A methionine lies exposed on a helix of the target, subunit IIA of a PTS lactose/cellobiose transporter from Bacillota, and a 121-residue nanobody is modelled against the surface around it. All structures and binding effects here are predicted by computer, and none is measured in a laboratory.

Target: MSEKVVQSAMAIILHAGDARVACKEALDAIAESDFVRAEEKLKEAQGKITEAHKVQTDAIQGETRGEESEYSLLFAHAQDTLMTIYSEINIAKQMFKIMKAFNARLAALEK

Starting nanobody: QVQLQESGGGVVGPGGSLRLACAFSGRTSSIWEKAWFRQTPGEERDFVAAIHSIIGLTSYGDFVEGRFTITRDNAKNTVNLQMNFLKPEDTADYYCAAWDRSSGKVAFNYWGQGTQVTVSS

Backbone model:
Amino acid sequence: MSEKVVQSAMAIILHAGDARVACKEALDAIAESDFVRAEEKLKEAQGKITEAHKVQTDAIQGETRGEESEYSLLFAHAQDTLMTIYSEINIAKQMFKIMKAFNARLAALEK
Amino acid sequence: QVQLQESGGGVVGPGGSLRLACAFSGRTSSIWEKAWFRQTPGEERDFVAAIHSIIGLTSYGDFVEGRFTITRDNAKNTVNLQMNFLKPEDTADYYCAAWDRSSGKVAFNYWGQGTQVTVSS
């Protein structure tokens, strides 16, 4: 089993996990109507998940250059983790848009 | 089992645009990553852009600097590369590539034959 593939899988999981933490902080901020902080945390989450995908692409690209590589269950898990957390981020982005619009309408009604 | 055919290459002046397409045929259900690479003679292939076949997440090589956009059209089974603000340095053969997860390898294992892009000053 290639140690580079294992290291890549661990890095993907790490970056995706960091993205998930930022995404949860964004959702907490949305719940508090702190849309400035929510947007900041969504941008942070997006940056981290993009880093995770870059690691995946580099791993596939690097092994193509003549190094032997083997598929591993850990790499499969890393890809599933990446996809799952990316989906959570996209849902959080939609929640941000919806809640921001509703909060503005509610504020207008309360005046 | 999977065939890749590039199209859209050609000659353009500096600052111009081109749109490359990569048509996939065959059994593509296990293709999880699709990419574009480029190569000039005597040099190694450079990574240009990649798109995840399922979720559509993208990444780009550093030299792209926001000038290129990779997209997919699942209905036409194609992956496209929109190249804007082309420079003479972008002159190369452009290859599409795919990673077949079922191959048991972590490597791009399907490649097209390439399409030439020439940016003349």
């Amino acid at each position: 089993m290639s140690e580079k593939v294992v290291q890549s899988a661990m890095a993907i999981i790490l970056h995706a996990g960091d993205a998930r933490v930022a995404c949860k902080e964004a959702l907490d901020a949305i719940a508090e109507s702190d849309f400035v902080r929510a947007e900041e945390k969504l941008k942070e989450a997006q940056g981290k998940i993009t880093e995770a995908h870059k690691v995946q692409t580099d791993a596939i690209q690097g092994e193509t250059r003549g190094e032997e590589s083997e598929y591993s269950l850990l790499f499969a898990h890393a890809q599933d983790t990446l996809m799952t957390i990316y989906s959570e981020i996209n849902i959080a982005k939609q929640m941000f848009k919806i809640m921001k619009a509703f909060n503005a309408r509610l504020a207008a009604l309360e005046k | 089992q999977v065939q890749l055919q590039e199209s859209g290459g050609g000659v353009v002046g500096p600052g111009g645009s081109l749109r490359l397409a990569c048509a996939f045929s065959g059994r593509t259900s296990s293709i999880w990553e699709k990419a574009w690479f480029r190569q000039t003679p005597g040099e190694e292939r450079d990574f240009v852009a990649a798109i995840h076949s399922i979720i559509g997440l993208t990444s780009y090589g550093d030299f792209v600097e926001g000038r290129f956009t990779i997209t997919r059209d699942n209905a036409k089974n194609t992956v496209n590369l929109q190249m804007n603000f082309l420079k003479p340095e972008d002159t190369a053969d452009y290859y599409c590539a795919a990673w077949d997860r079922s191959s048991g390898k972590v490597a791009f294992n399907y490649w097209g034959q390439g399409t030439q892009v020439t940016v003349s000053s």

Numbering runs sequentially along each chain, without an antibody scheme. Initially, the binder's CDR1 and CDR2 loops gather around that methionine, target Met83, and reach target His53 and Thr57, while CDR3 covers target Ile60, Tyr71 and Phe75. All edits are in the binder. Each mutant is made from and compared with the parent sequence, the best design so far.

A50Q, L57Y and V106L: keep or toss, binding-wise?

Prediction: Toss; binding worsens. In the parent sequence, CDR2 Ala50 grazes target His53 and Thr57, CDR2 Leu57 rests on target His53 and Tyr86, and CDR3 Val106 sits among target Val5, Ile60, Tyr71 and Phe75. All three replacements are larger, so crowding is plausible, but the mutant cannot be placed reliably on the target.

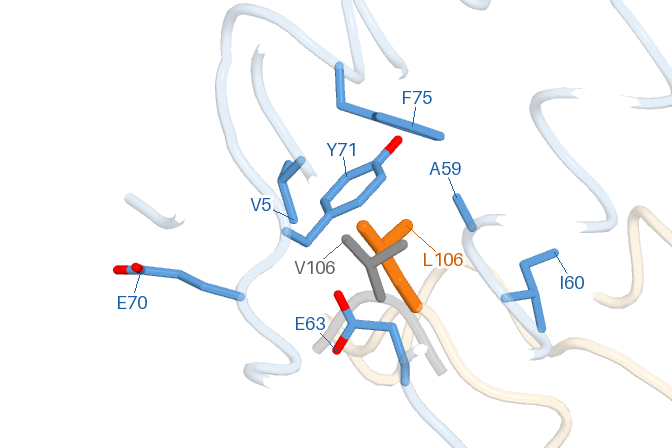
V106L near target Val5, Ile60, Tyr71 and Phe75, with the old side chain gray, the new one orange and target residues blue. Throughout, dashed lines are the polar contacts of just the one model drawn; the text goes by what most predictions agree on, which may be fewer bonds.

Would the A50L, I55R mutant be preferred over the parent sequence for engaging the target?

Prediction: No, the parent sequence binds far better. Again, no dependable complex emerges. Leucine enlarges position 50, while arginine puts a charge where CDR2 Ile55 lies against target Met83 and Tyr86. That greasy surface probably suits hydrocarbon better, though either edit could be responsible.

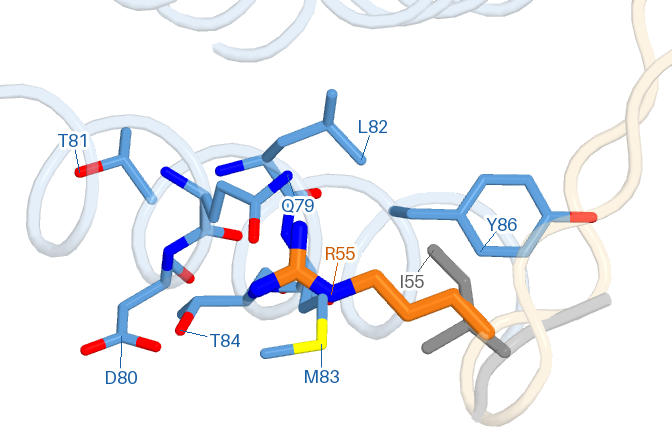
I55R, laid onto the parent's pose, near target Asp80, Met83 and Tyr86.

How do H52N, W99Y and K105R affect this binder?

Prediction: The mutant probably outperforms the parent sequence, and replaces it. In CDR3, Lys105 only brushes target Ser69 and Tyr71, whereas Arg105 forms a salt bridge with target Glu63. Tyr99 keeps tryptophan's contact with target Ile60 but leaves Tyr71, Phe75 and Gln79, and CDR2 Asn52 gives up histidine's packing on target Met83. Elsewhere, binder Asp62 pairs with target Lys54. The new charge pairs may outweigh the lost packing, but no single edit can be credited.

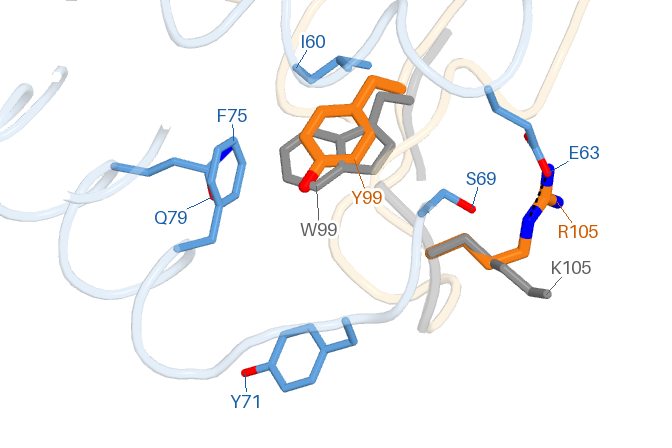
W99Y and K105R with target Ile60, Glu63, Tyr71 and Phe75.

After I55L and S59N, does binding go down?

Prediction: No, it goes up, and both edits join the parent sequence. Leu55 keeps target Met83 and Tyr86 and adds Ser87. In CDR2, Ser59 only leans on target Lys54, while Asn59 also hydrogen-bonds to target His53 and Thr57. Its amide, both a donor and an acceptor, seems well matched to this polar patch.

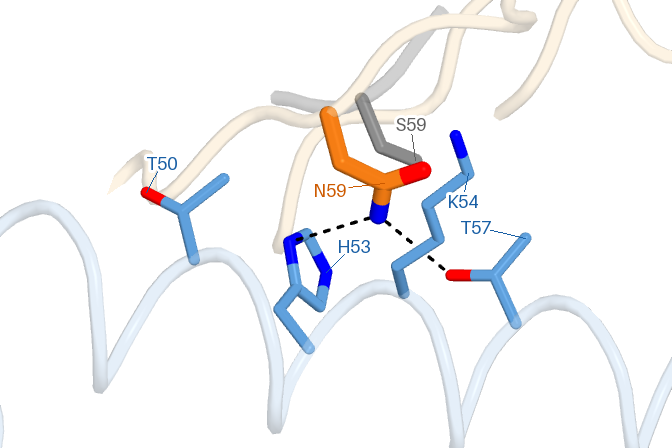
S59N beside target His53, Lys54 and Thr57.

If we make E33R and A107Q, do we lose affinity?

Prediction: Yes, affinity falls steeply. CDR1 Glu33 hydrogen-bonds to target His53, Gln56 and Thr57, and CDR3 Ala107 lies against target Thr64. Arginine reverses the charge and cannot accept those bonds, while glutamine needs more room than alanine. Either could explain why the mutant finds no convincing position on the target.

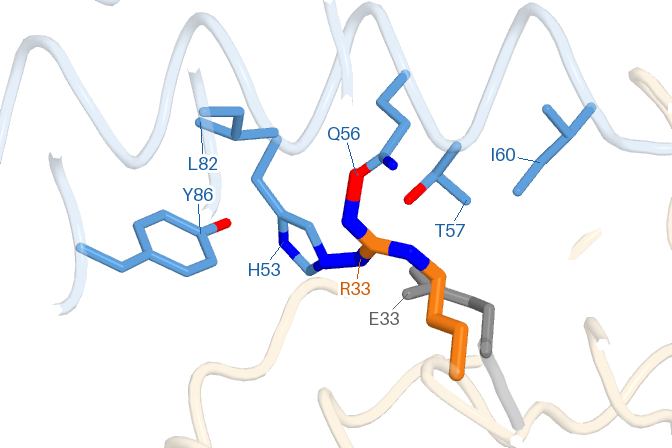
E33R near target His53, Gln56 and Thr57.

N59Q and F108Y: keep or toss?

Prediction: Toss; binding weakens. The longer Gln59 still bonds to target His53 but trades the bond to target Thr57 for one to the Thr50 backbone. CDR3 Tyr108 retains phenylalanine's packing on target Ile60 and Gln61 but loses a backbone hydrogen bond to target Thr64. Binder Asp62 also parts from target Lys54. Asparagine's reach may fit better, though the edits are not separated.

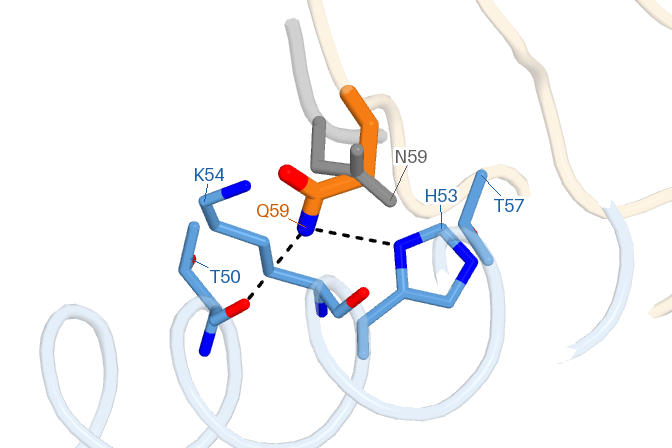
N59Q among target Thr50, His53, Lys54 and Thr57.

Would the L57N, R101I mutant be preferred over the parent sequence?

Prediction: No, the parent sequence binds much better. Leu57 spans target Ile49, His53, Met83 and Tyr86, whereas polar Asn57 keeps only His53. CDR3 Arg101 now has a salt bridge with target Asp80, which uncharged Ile101 cannot make; it merely skims target Gln79. Both losses probably matter.

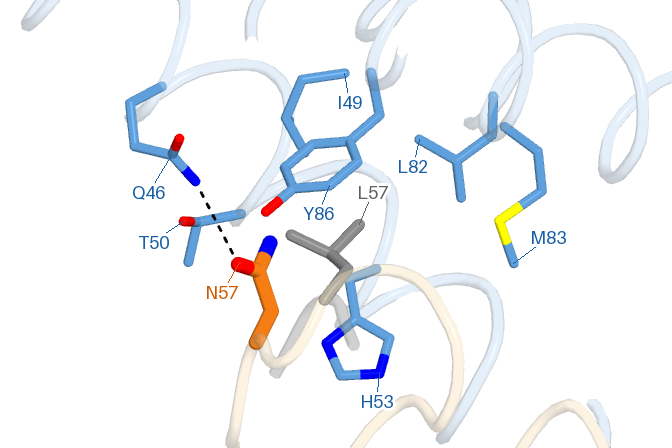
L57N with target Ile49, His53, Met83 and Tyr86.

How do V106P and F108W compare with the parent sequence?

Prediction: The mutant probably matches it, so neither edit is kept. Pro106 retains target Phe75 but loses valine's contact with target Ile60 and its backbone bond with target Ser69. Trp108 still covers target Ile60 and Gln61, without the bond to Thr64. The contacts do not explain why these losses cost nothing overall.

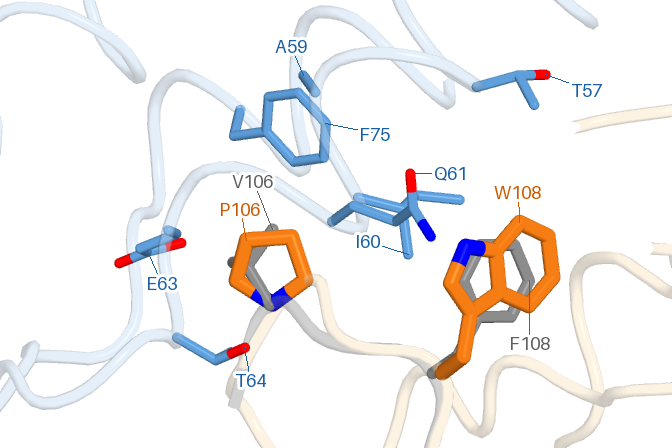
V106P and F108W with target Ile60, Gln61, Thr64 and Phe75.

After R101H and A107I, is binding reduced?

Prediction: Yes, it drops sharply. His101, shorter and mostly neutral, swaps the salt bridge with target Asp80 for a hydrogen bond to target Gln79, probably a poor exchange. Ile107 loses alanine's contact with target Thr64 and makes only glancing ones instead. Binder Trp32 and Glu33 also lose bonds to target Gln56 and Thr57, respectively.

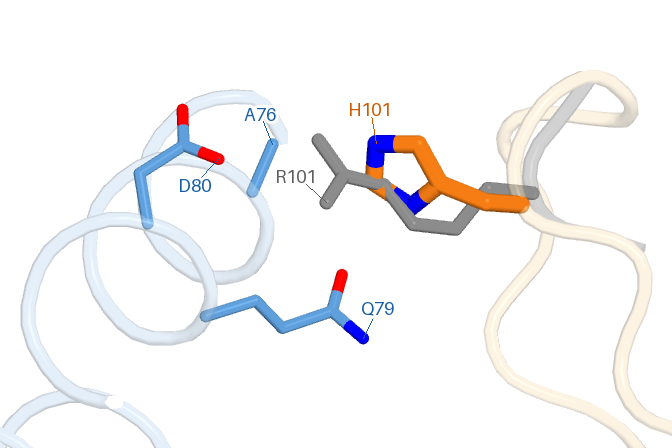
R101H near target Ala76, Gln79 and Asp80.

If we make I54G and V106I, does affinity suffer?

Prediction: No, we gain affinity, and this mutant becomes the parent sequence. Ile106 keeps target Ile60 and Phe75 and extends to Val5 and Glu70, although the backbone bond with target Ser69 goes. Its extra carbon plausibly fills this largely hydrophobic patch better. CDR2 position 54 has no lasting target contact before or after, but glycine could help indirectly through loop shape.

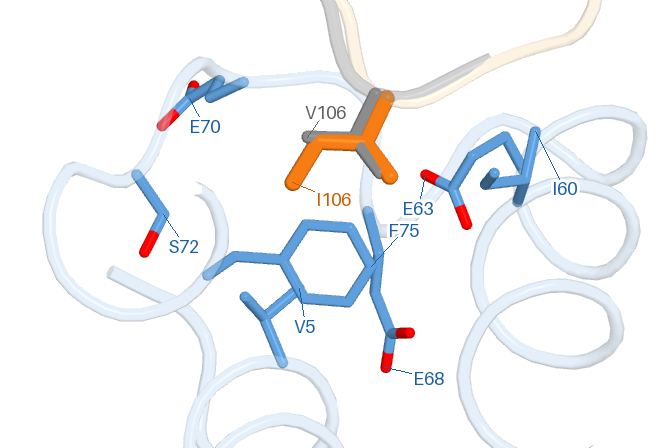
V106I among target Val5, Ile60, Glu70 and Phe75.

W32S and S102G: keep or toss?

Prediction: Either; binding is about the same, and the parent sequence stays. CDR1 Trp32 bonds to target Gln56 and lies on target Gln79 and Met83, all of which Ser32 gives up. CDR3 position 102 stays clear of the target. Binder Tyr99 gains packing on target Gln79, but the contacts leave this tolerance largely unexplained.

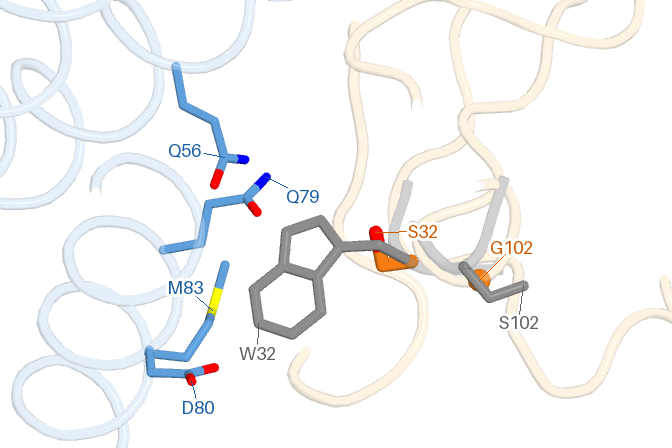
W32S and S102G, with target Gln56, Gln79 and Met83.

Would the I106T, A107W mutant be preferred for engaging the target?

Prediction: No, the parent sequence binds better. Thr106 abandons isoleucine's contacts with target Val5, Ile60, Glu70 and Phe75 and rests on target Ser69 instead, perhaps because its hydroxyl suits that patch poorly. Trp107, for all its bulk, packs only against target Glu63, as alanine does.

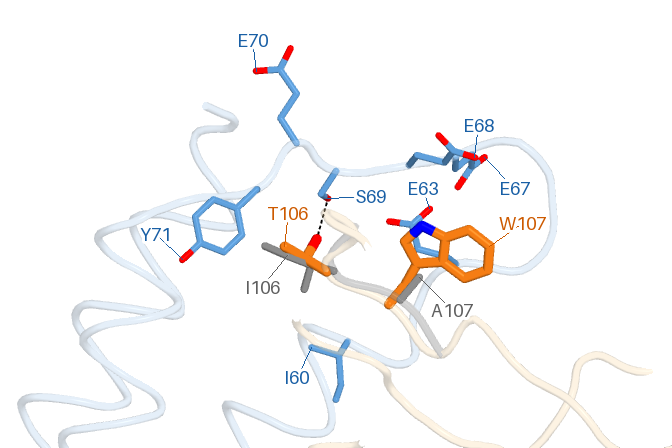
I106T and A107W with target Ile60, Glu63, Ser69 and Glu70.

How do W32T, L55Y and G104N affect the binder?

Prediction: The mutant probably underperforms the parent sequence. Thr32 loses tryptophan's contacts, but so does the tolerated Ser32. Tyr55 keeps target Met83, Tyr86 and Ser87, and CDR3 Asn104 keeps glycine's backbone bond with target Tyr71. The contacts point to no clear culprit.

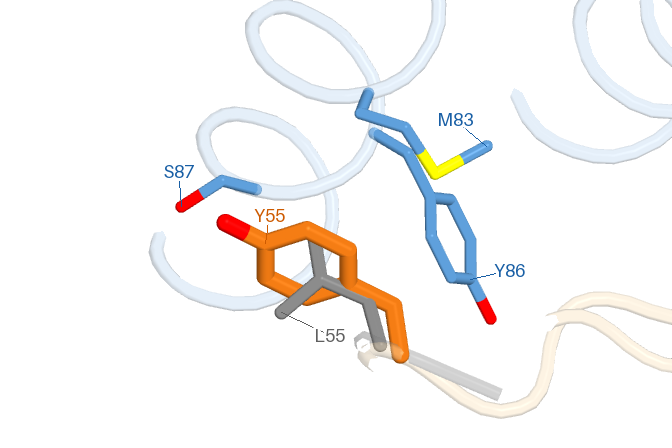
L55Y against target Met83, Tyr86 and Ser87.

After S102G and N109Q, does binding go down?

Prediction: No, it stays level, and the parent sequence stands. Neither CDR3 position holds a steady contact with the target before or after, which probably explains the indifference.

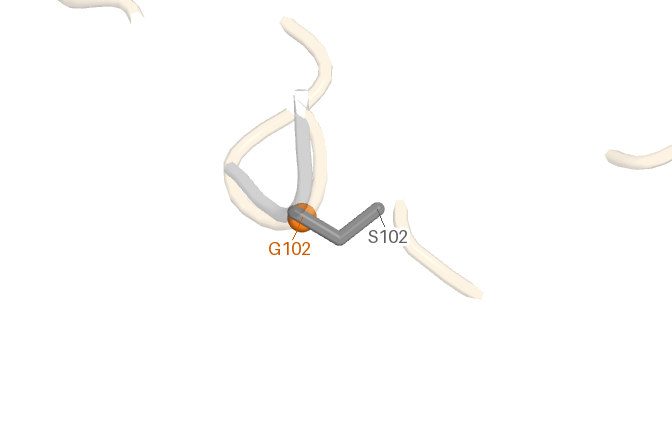
S102G, with no target residue near enough to draw.

If we make T58A and F108L, do we lose affinity?

Prediction: No, affinity holds about level, so the parent sequence is retained. CDR2 position 58 only grazes target Thr50 and His53 with either side chain. Leu108 preserves packing on target Ile60 and Gln61 and adds a backbone bond with Ile60, suggesting that an aromatic ring is optional here.

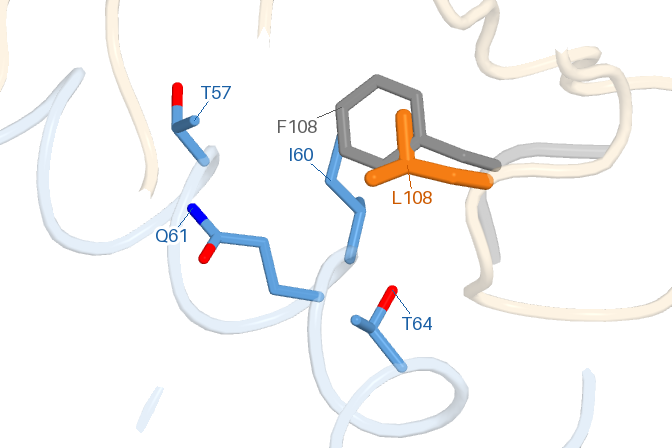
F108L beside target Ile60, Gln61 and Thr64.

A50K, L55I and N59T: keep or toss?

Prediction: Toss; binding worsens greatly. Unlike alanine, Lys50 hydrogen-bonds to target His53, Gln56 and Thr57, but these are also binder Glu33's partners, and Glu33 loses Thr57. Lysine may be intruding on an occupied space. Meanwhile, Ile55 loses target Ser87, and Thr59 keeps target His53 but drops Lys54 and Thr57.

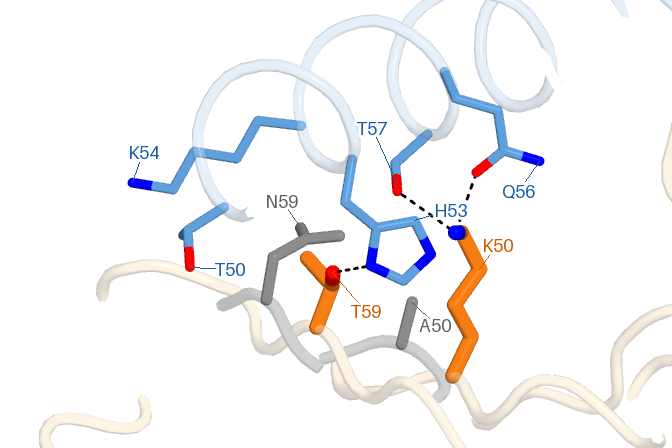
N59T and A50K with target His53, Lys54, Gln56 and Thr57.

Would the L57I, R101H mutant be preferred over the parent sequence?

Prediction: No, the parent sequence binds far better. Ile57 holds target Ile49, His53 and Tyr86 but misses Leu82 and Met83, which leucine reaches, so branching probably matters as well as greasiness. His101 again bonds to target Gln79 instead of pairing with Asp80.

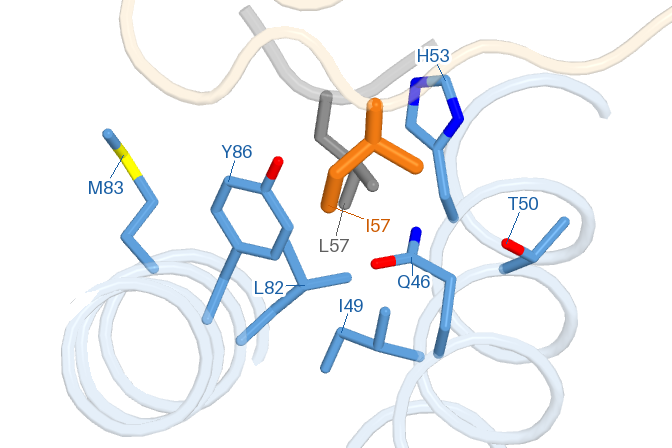
L57I among target Ile49, His53, Leu82, Met83 and Tyr86.

How do T58H and R101L compare with the parent sequence?

Prediction: The mutant probably underperforms it and is set aside. His58, like threonine, only brushes target Thr50 and His53. Leu101 gives up the salt bridge with target Asp80 and scarcely reaches target Gln79, while binder Asp62 loses target Lys54. The missing charge pairs are the likelier cause.

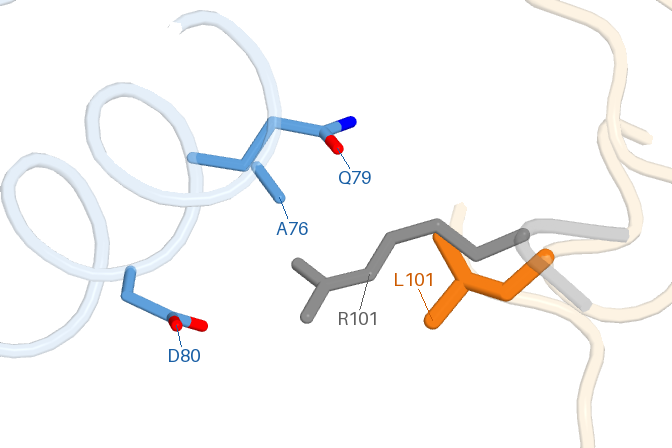
R101L near target Ala76, Gln79 and Asp80.

The best design overall carries H52N, I54G, I55L, S59N, W99Y, K105R and V106I. It is predicted to bind far better than the starting nanobody, with a confidently modelled interface, although the salt bridge from binder Arg105 does not persist.

Final nanobody: QVQLQESGGGVVGPGGSLRLACAFSGRTSSIWEKAWFRQTPGEERDFVAAINSGLGLTNYGDFVEGRFTITRDNAKNTVNLQMNFLKPEDTADYYCAAYDRSSGRIAFNYWGQGTQVTVSS

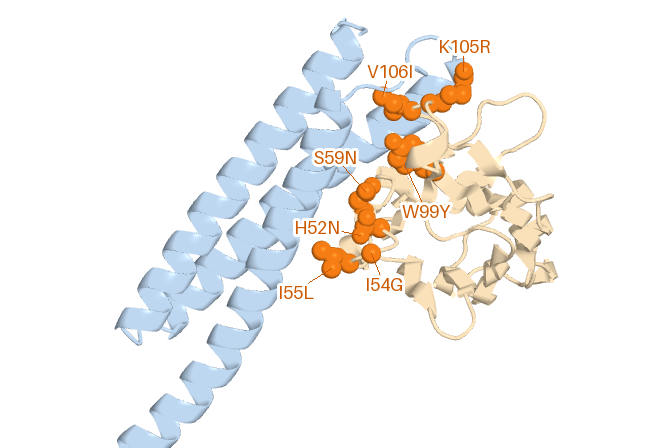
The final complex, with the target pale blue, the binder pale orange and side chains that differ from the start as orange spheres.

Although every mutant combines edits, the predictions favor a consistent pattern. The hydrophobic surface around target Met83 and Tyr86 suits leucines at binder positions 55 and 57. Target Ile60 and Phe75 suit isoleucine at binder 106, with a sizeable nonpolar neighbor at 108 covering target Ile60 and Gln61. Polar target His53 and Thr57 suit binder Glu33 and Asn59, and target Asp80 and Lys54 suit the opposite charges of binder Arg101 and Asp62. Binder positions 102 and 109 appear permissive, and even Trp32 can give way to serine.

The predictions argue against replacing binder Arg101 or Leu57, enlarging Ala50 or Ala107, changing the reach of Asn59, or placing a positive charge at 33 or 55, since every mutant that does so is expected to bind worse than its parent sequence.